Minibinder design against a UPF0231 family protein

The target is a UPF0231 family protein from Oceanospirillaceae, and the sequence used may represent just one domain of it. Its binding site combines helices, strands and loops, with many acidic side chains set among hydrophobic ones. The binder is a 93-residue minibinder that meets this surface with two helices.

Target sequence: MDYRFFYNERQLPCARLSMDHEAFGLWLTDELGADTEQLSRLLQAITSLEQGQQTDFQWQGRDFLLRLTRDDAEVIALVLLQDHSLEELEGEDLEFYDAESFAACGLDDFKELLSEWQEFLLD

Starting binder sequence: NRPPGQPPSPAEKRAYFARYNQAEGRLSALNKALAKAIRQTSRQLKALRAQGKTGSREDQELEALLRYLRRERGYVARMQLRLGRAAREVANQ

Predicted starting complex, target first:
């Protein structure tokens, strides 16, 4: 994944991802931000998934649902869940949705993204 | 009209959020309409395939319509996200 981390003019941390991962950048910027306690909870959840202590993890933010499994991480815009259950939407081809409303990657790539974000916040 | 670099007045914020609510309402209604069309088209495709018509001309047309509707709904969702983000920026000034 190609990404850039920076502070905006209001000194708020921002992420911009490209190559069909733009929604992760929006999620990092607007939902996780500098909330290091939530970041630690997410990293613990990833460890639990890797160890088989749980099979899935979800976190509903303001605009996005984060879904994690042992293999994958996804963010999906909550407005795409209007009038659909999560099960109904999973029967659709999510690759046809806009890159700012849906993104997916391997769980290991997502863990690396969060680790890089954590390091950025510490600088 | 406020001077550049100053936060909006309470009256300017009220006018902005009136326009925001109208625009968001239109986008939400379009999102719902597209969701219904997707469900209807998906049901038609499933019924067609249950009749043994997978790969028929009708099947190909319904698949193309589904792809179109899903792409349009994705674009609407992007507009809703951008509008919400812009509204939050105004609210925080």

Every structure and binding outcome here comes from computation, not from experiment.

In the starting design, binder helix 1 uses N31 and R39 to hydrogen bond to the backbone of target V79 and D83, respectively. Helix 2 supplies the rest of the interface. Its A77, Q80 and L81 lie against a mostly hydrophobic patch that includes target F64, V79 and L80, while its R78, R82, R85 and R88 pair with target D98, E100, D30 and D63, in that order. Earlier in the helix, binder R67, R70 and R73 reach the target stretch between L80 and Y97.

Each step makes a mutation in the incumbent, the best binder so far, and is judged against it. A mutation carries forward only if it yields a new incumbent.

Step 1. R88→Y, in helix 2, is predicted to diminish binding. The arginine has mixed surroundings: it forms a salt bridge with target D63, but also rests against the like-charged target R62. Tyrosine would remove the repulsion and the salt bridge together, and the variant has no reliable modelled pose. The attraction to D63 may be worth more than the nearby positive charge costs. R88 stays.

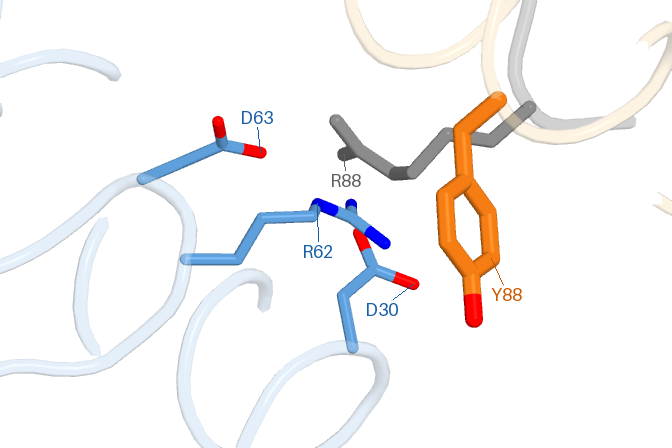
Binder mutation R88→Y near target D30, R62 and D63, with the old side chain in gray, the new one in orange and target residues in blue, as in all the close-ups. In every panel, a dashed line is a polar contact in that particular model; the text follows the consensus of the predictions, so the two can differ.

Step 2. R73→F, in helix 2, is expected to enhance affinity. The arginine lies on target L80 and hydrogen bonds to the backbone of target L80 and Q82. Phenylalanine gives up those bonds, keeps the L80 contact and adds target H84 and Y97, which suggests that this spot suits a flat hydrophobic ring better than a flexible charged chain. Elsewhere, binder S28 and N31 both engage target Q82, while binder R67 and R85 lose their packing on target F96 and D30, respectively. The F73 design becomes the incumbent.

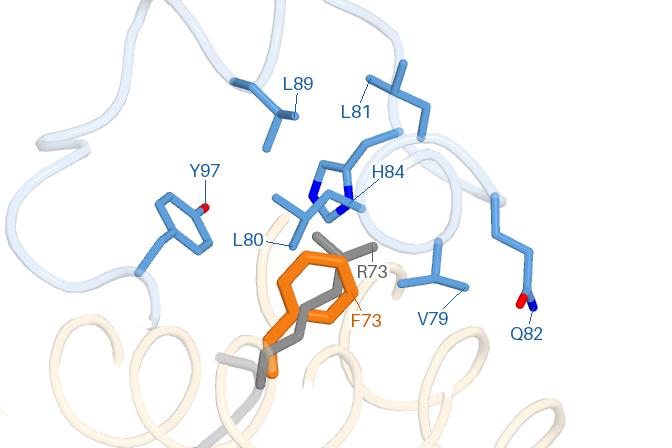
Binder mutation R73→F with target V79, L80, L81, Q82, H84, L89 and Y97.

Step 3. With L81→W, in helix 2, the binder is predicted to bind far worse. The leucine sits against target D63 and F64. Tryptophan is also hydrophobic, but it is much larger and more rigid, and the variant cannot be placed on the target with confidence. A likely explanation is that the space fits leucine closely and cannot take a double ring. L81 is retained.

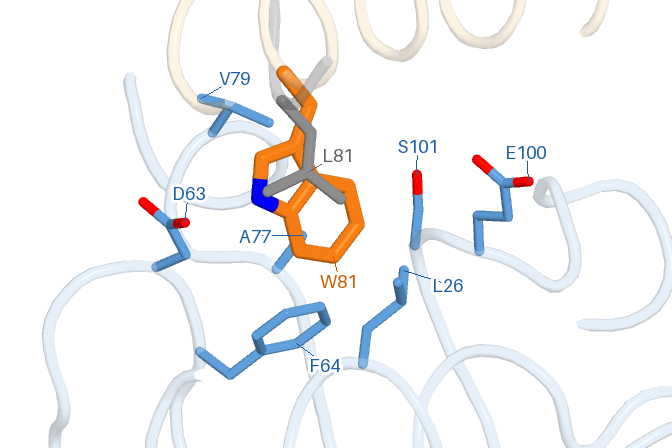
Binder mutation L81→W, laid onto the earlier design's pose, with target L26, D63, F64, A77, V79, E100 and S101.

Step 4. R85→K, in helix 2, leaves predicted affinity about the same. Lysine keeps the salt bridge that arginine makes with target D30, so a positive charge on a long side chain seems to be enough here. Helix 1 loses some contact, including the bond from the binder S28 backbone to target Q82 and the packing of binder A35 on target D83, without an evident net cost. The incumbent keeps R85.

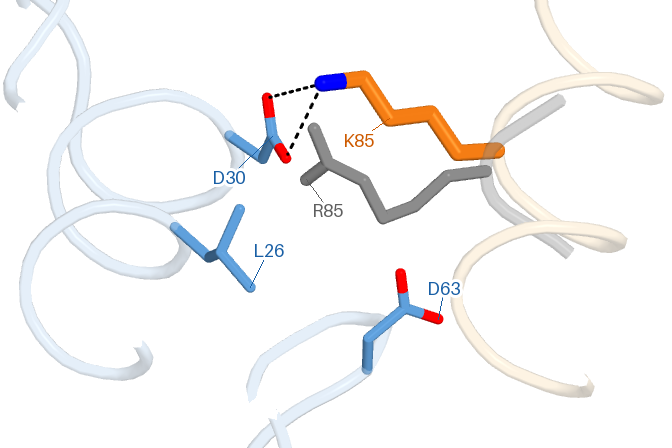
Binder mutation R85→K with target L26, D30 and D63.

Step 5. N31→D, in helix 1, is expected to reduce affinity sharply. The asparagine hydrogen bonds to the backbone of target V79 and packs against target Q82. Aspartate has nearly the same shape, but its charged side chain cannot donate a hydrogen bond to a backbone carbonyl, and it brings negative charge close to target D83. Either effect could explain why no dependable pose emerges. The mutation is dropped.

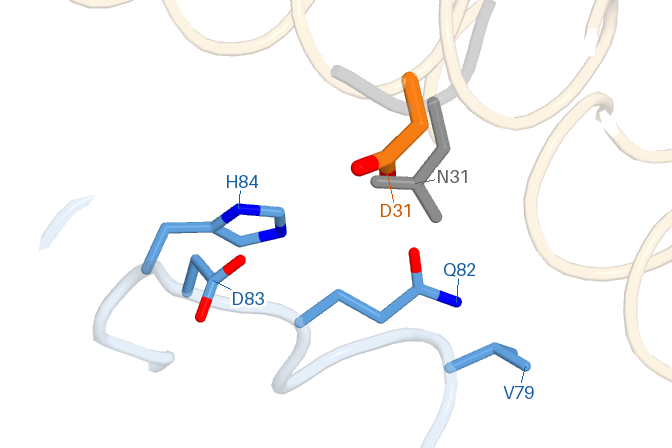
Binder mutation N31→D with target V79, Q82, D83 and H84.

Step 6. R82→H, in helix 2, is computed to be roughly neutral. The salt bridge from arginine to target E100 becomes a hydrogen bond from histidine to the same residue. Meanwhile, binder R78 picks up a salt bridge with E100, and binder R39 gains one with target E88. These new pairings may make up for the charge lost at position 82. With no clear gain, R82 remains.

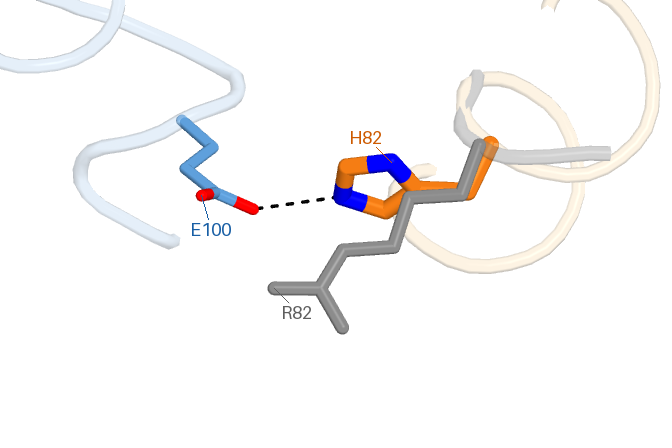
Binder mutation R82→H with target E100.

Step 7. N31→Y is predicted to diminish binding greatly. It replaces the small helix 1 amide that bonds to the target V79 backbone and touches target Q82, and the model finds no convincing arrangement for the complex. Tyrosine can donate a hydrogen bond, but its hydroxyl lies much farther from the helix, at the end of a bulky ring. Taken with the aspartate result, this suggests that the position needs both a donor and a short reach. N31 is kept.

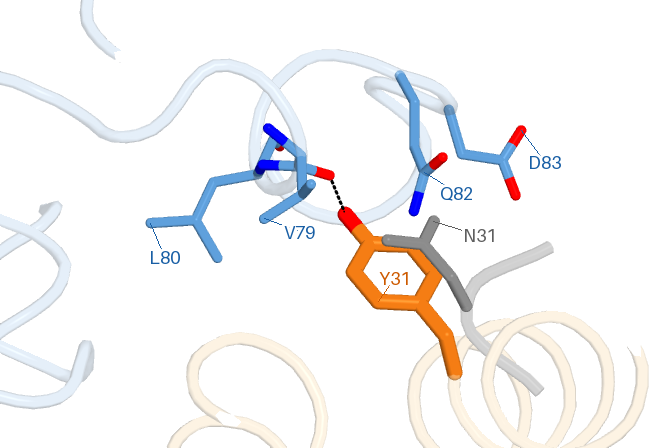
Binder mutation N31→Y with target V79, L80, Q82 and D83.

Step 8. With K32→S, in helix 1, the design is predicted to bind more tightly. Despite its charge, the lysine only packs against target D83 and makes no salt bridge. Serine hydrogen bonds to both target Q82 and D83, probably because its short side chain holds a hydroxyl at a suitable distance from them. Binder R39 also switches its salt bridge from target D83 to E88, and binder R85 comes to rest on target L26. S32 joins F73 in the new incumbent.

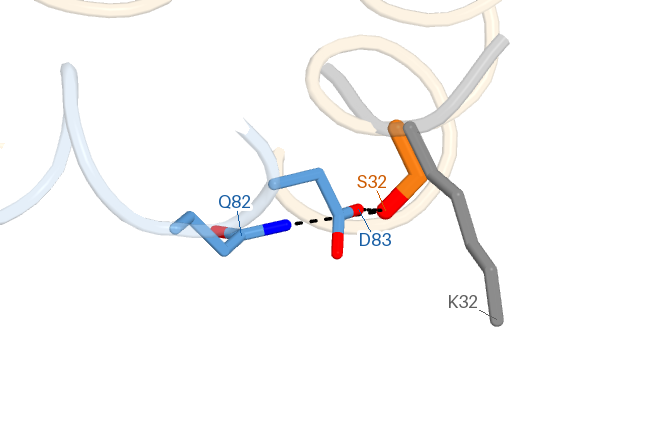
Binder mutation K32→S with target Q82 and D83.

Step 9. R70→K, in helix 2, makes little difference to predicted binding. Both side chains form a salt bridge with target E92 and lie against target F96, although lysine no longer packs on E92 as well. As at position 85, either long basic residue appears able to do the job, with a charged tip for the carboxylate and a hydrocarbon stem for the ring. The incumbent is unchanged.

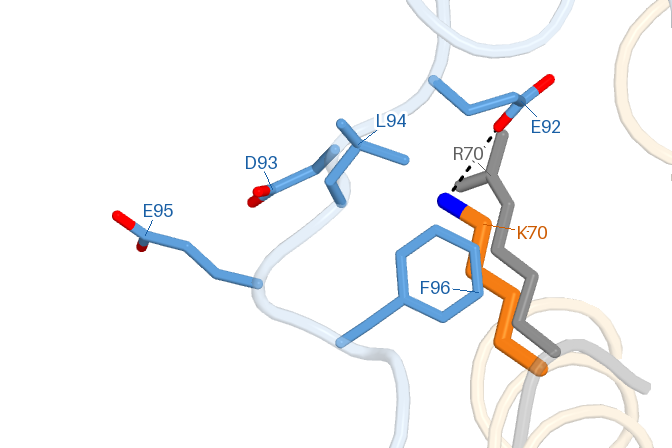
Binder mutation R70→K with target E92, D93, L94, E95 and F96.

Step 10. N31→Y, now made alongside S32, is again computed to be strongly unfavorable. In this incumbent the asparagine still bonds to the target V79 backbone and packs on target Q82, and the tyrosine variant once more lacks a trustworthy pose. Shrinking the neighboring residue from lysine to serine apparently does nothing to accommodate the ring. N31 stays in place.

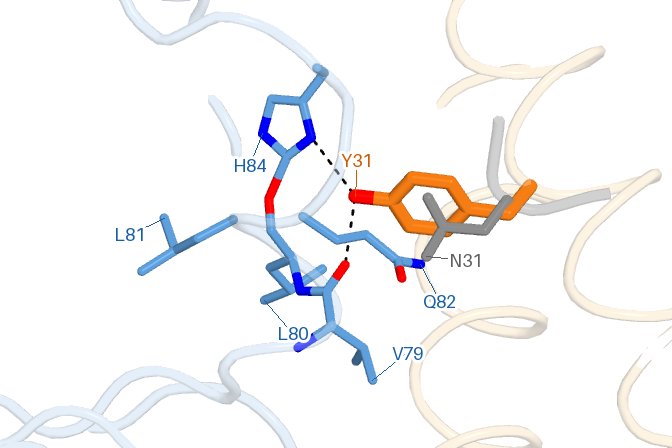
Binder mutation N31→Y with target V79, L80, L81, Q82 and H84.

Step 11. The S32→L variant is predicted to bind more weakly. Leucine has no polar group to maintain the serine's hydrogen bonds with target Q82 and D83, and it simply rests on D83, as the original lysine does. Binder R39 also returns its salt bridge from target E88 to D83. Across the three residues tried at this helix 1 position, short-range hydrogen bonding appears more useful than packing by a larger side chain. S32 is retained.

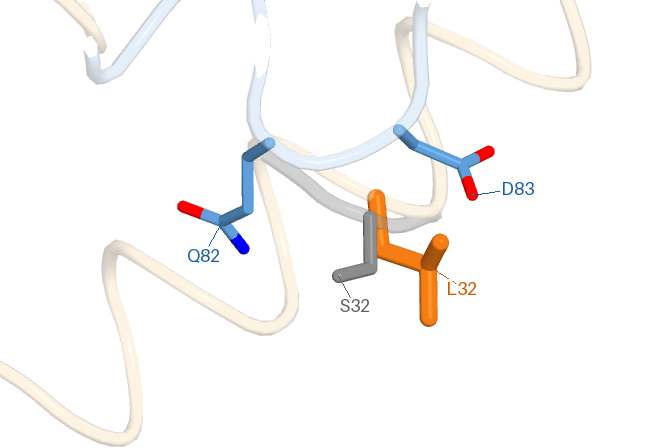
Binder mutation S32→L with target Q82 and D83.

Step 12. F73→L, in helix 2, is expected to reduce affinity. In the incumbent, the phenylalanine touches target L80, H84 and F96. Leucine keeps L80 and reaches target Y97, but loses H84 and F96. Farther along the helix, binder L81 comes off target F64 and S101, and binder R85 off target L26. New contacts, such as binder A35 with target H84 and binder R67 with target F96, do not appear to compensate. Since phenylalanine outranks both arginine and leucine, the breadth of its ring probably matters in addition to its hydrophobicity. F73 stays.

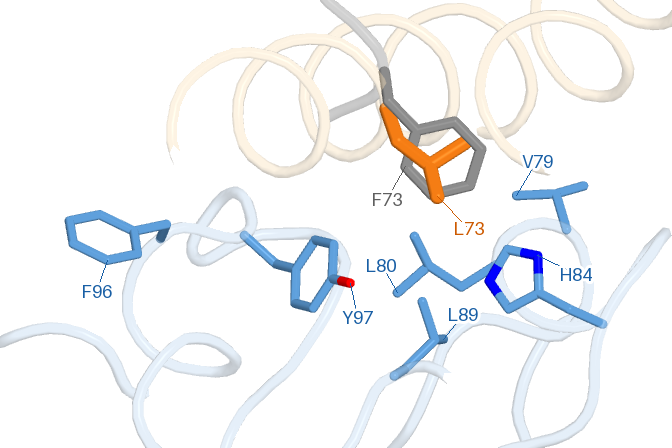
Binder mutation F73→L with target V79, L80, H84, L89, F96 and Y97.

Step 13. A77→P is predicted to weaken binding severely. This alanine lies within helix 2 and only grazes target V79, L80 and S101, so there is little direct contact to lose. Proline, however, lacks the backbone NH that a helix needs and tends to kink it. Distortion between binder F73 and L81 would plausibly explain why the complex cannot be modelled with confidence. The incumbent keeps A77.

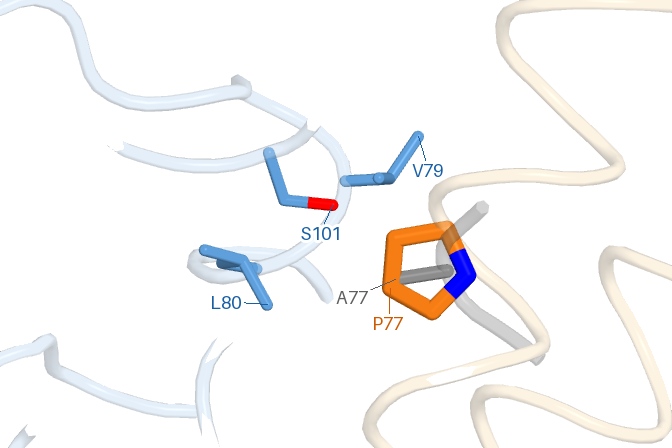
Binder mutation A77→P with target V79, L80 and S101.

Step 14. S28→D, in helix 1, is computed to be highly unfavorable. The serine hydrogen bonds to target Q82 through both its side chain and its backbone. Aspartate keeps a side-chain bond, but the backbone bond disappears. Binder N31 and S32 also lose their contacts with Q82, and binder R39 loses its salt bridge with target E88. A larger, negative residue facing this acidic target seems to unsettle the whole polar network of helix 1. The mutation is discarded.

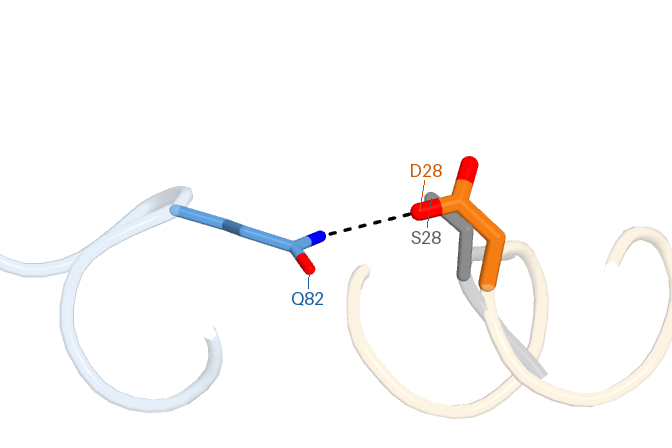
Binder mutation S28→D with target Q82.

Step 15. G74→Y, in helix 2, is predicted to boost binding. With no side chain, glycine makes only glancing contact with target F96 and D98. Tyrosine packs against target L80, F96 and Y97 and hydrogen bonds to target E92, while binder R67 regains its contact with F96. The ring likely fills an unused hydrophobic space next to binder F73, with the hydroxyl suiting its acidic edge. Replacing glycine may also steady the helix. Y74 is carried into the new incumbent with S32 and F73.

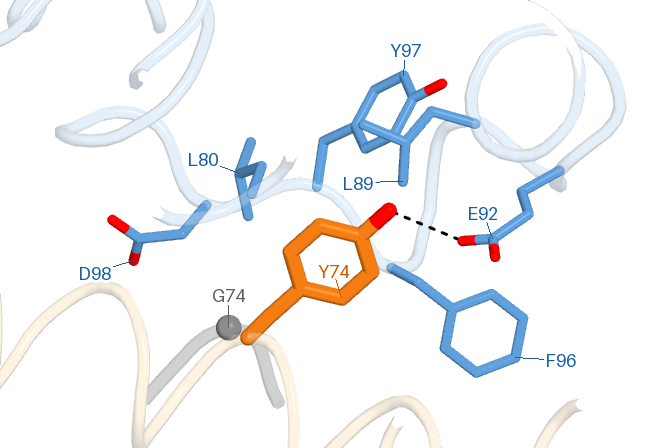
Binder mutation G74→Y with target L80, L89, E92, F96, Y97 and D98.

Step 16. With L81→N, the binder is predicted to bind much more weakly. Asparagine is fairly close to leucine in size, but it offers a polar amide where leucine packs against target D63 and F64, and no credible pose is found. Together with the tryptophan result, this suggests that the helix 2 position needs a side chain that is both hydrophobic and moderate in size. L81 remains.

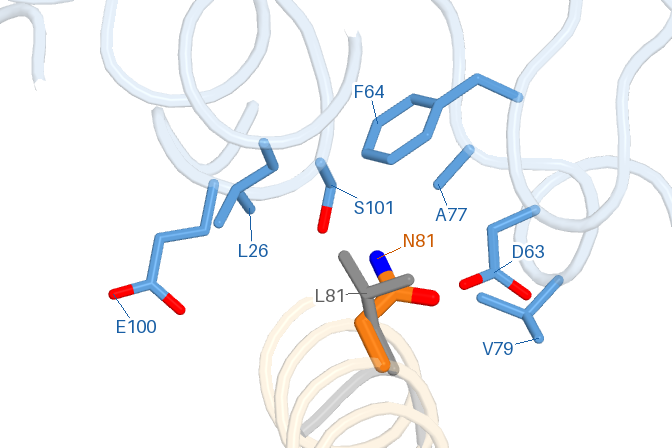
Binder mutation L81→N, laid onto the earlier design's pose, with target L26, D63, F64, A77, V79, E100 and S101.

Step 17. A77→V, in helix 2, is expected to reduce affinity. Valine turns the alanine's light touch on target V79 and L80 into real packing, and binder L81 gains contact with V79 too. The contacts therefore do not explain the outcome. Valine may crowd a tight spot or, like proline but less drastically, suit the helix less well than alanine. A77 is kept.

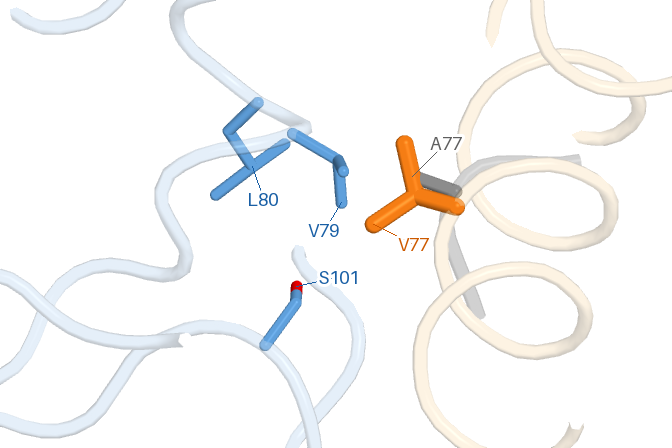
Binder mutation A77→V with target V79, L80 and S101.

Step 18. Q80→N, in helix 2, is predicted to bind far worse. The glutamine lies against target V79 and hydrogen bonds to target Q82. Asparagine carries the same amide on a chain one carbon shorter, and its placement on the target is left uncertain. The extra length is probably needed to reach Q82 while covering V79. Q80 stays.

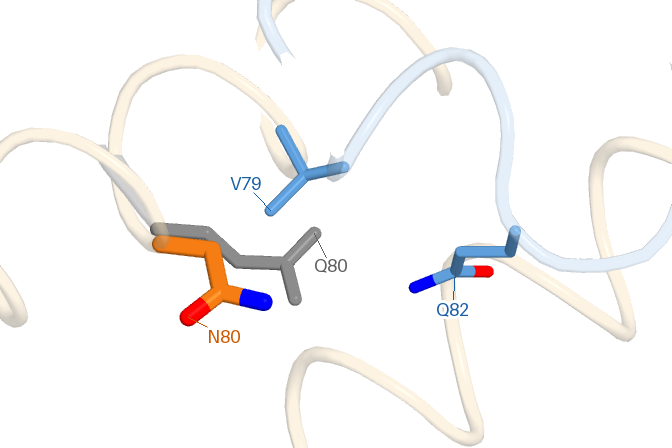
Binder mutation Q80→N with target V79 and Q82.

The best design overall is the incumbent from step 15, which carries K32→S + R73→F + G74→Y. It is predicted to bind far better than the starting design, and its interface is modelled with confidence.

Final binder sequence: NRPPGQPPSPAEKRAYFARYNQAEGRLSALNSALAKAIRQTSRQLKALRAQGKTGSREDQELEALLRYLRREFYYVARMQLRLGRAAREVANQ

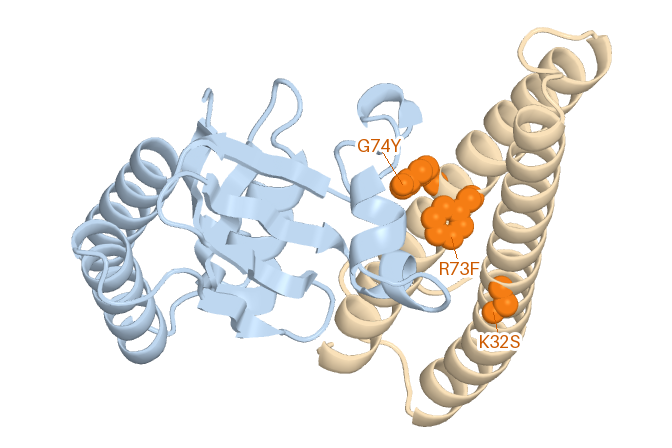
The whole final complex, with the target in pale blue, the binder in pale orange and the side chains that differ from the start as orange spheres.

On this target, the predictions favor aromatic rings at binder positions 73 and 74, where phenylalanine and tyrosine together cover target L80, H84, F96 and Y97 and the tyrosine bonds to target E92. Farther along helix 2, they favor a small, helix-friendly alanine at 77, a glutamine at 80 that spans target V79 and Q82, and a leucine at 81 against target F64. On helix 1, they favor short, uncharged polar residues, with S28, N31 and S32 hydrogen bonding to target Q82, D83 and the V79 backbone.

Around this core, the modelled interface pairs basic binder residues with target acids: R39 with E88, R67 with E95, R70 with E92, R78 with D98, R82 with E100, R85 with D30 and R88 with D63. Some of these positions are forgiving, since lysine at 70 or 85 and histidine at 82 are computed to be about neutral, whereas tyrosine at 88 is unfavorable.

The predictions argue against aspartate at 28 or 31, bulky side chains at 31 or 32, leucine or arginine in place of the ring at 73, proline or valine at 77, a shorter amide at 80, and an oversized or polar residue at 81.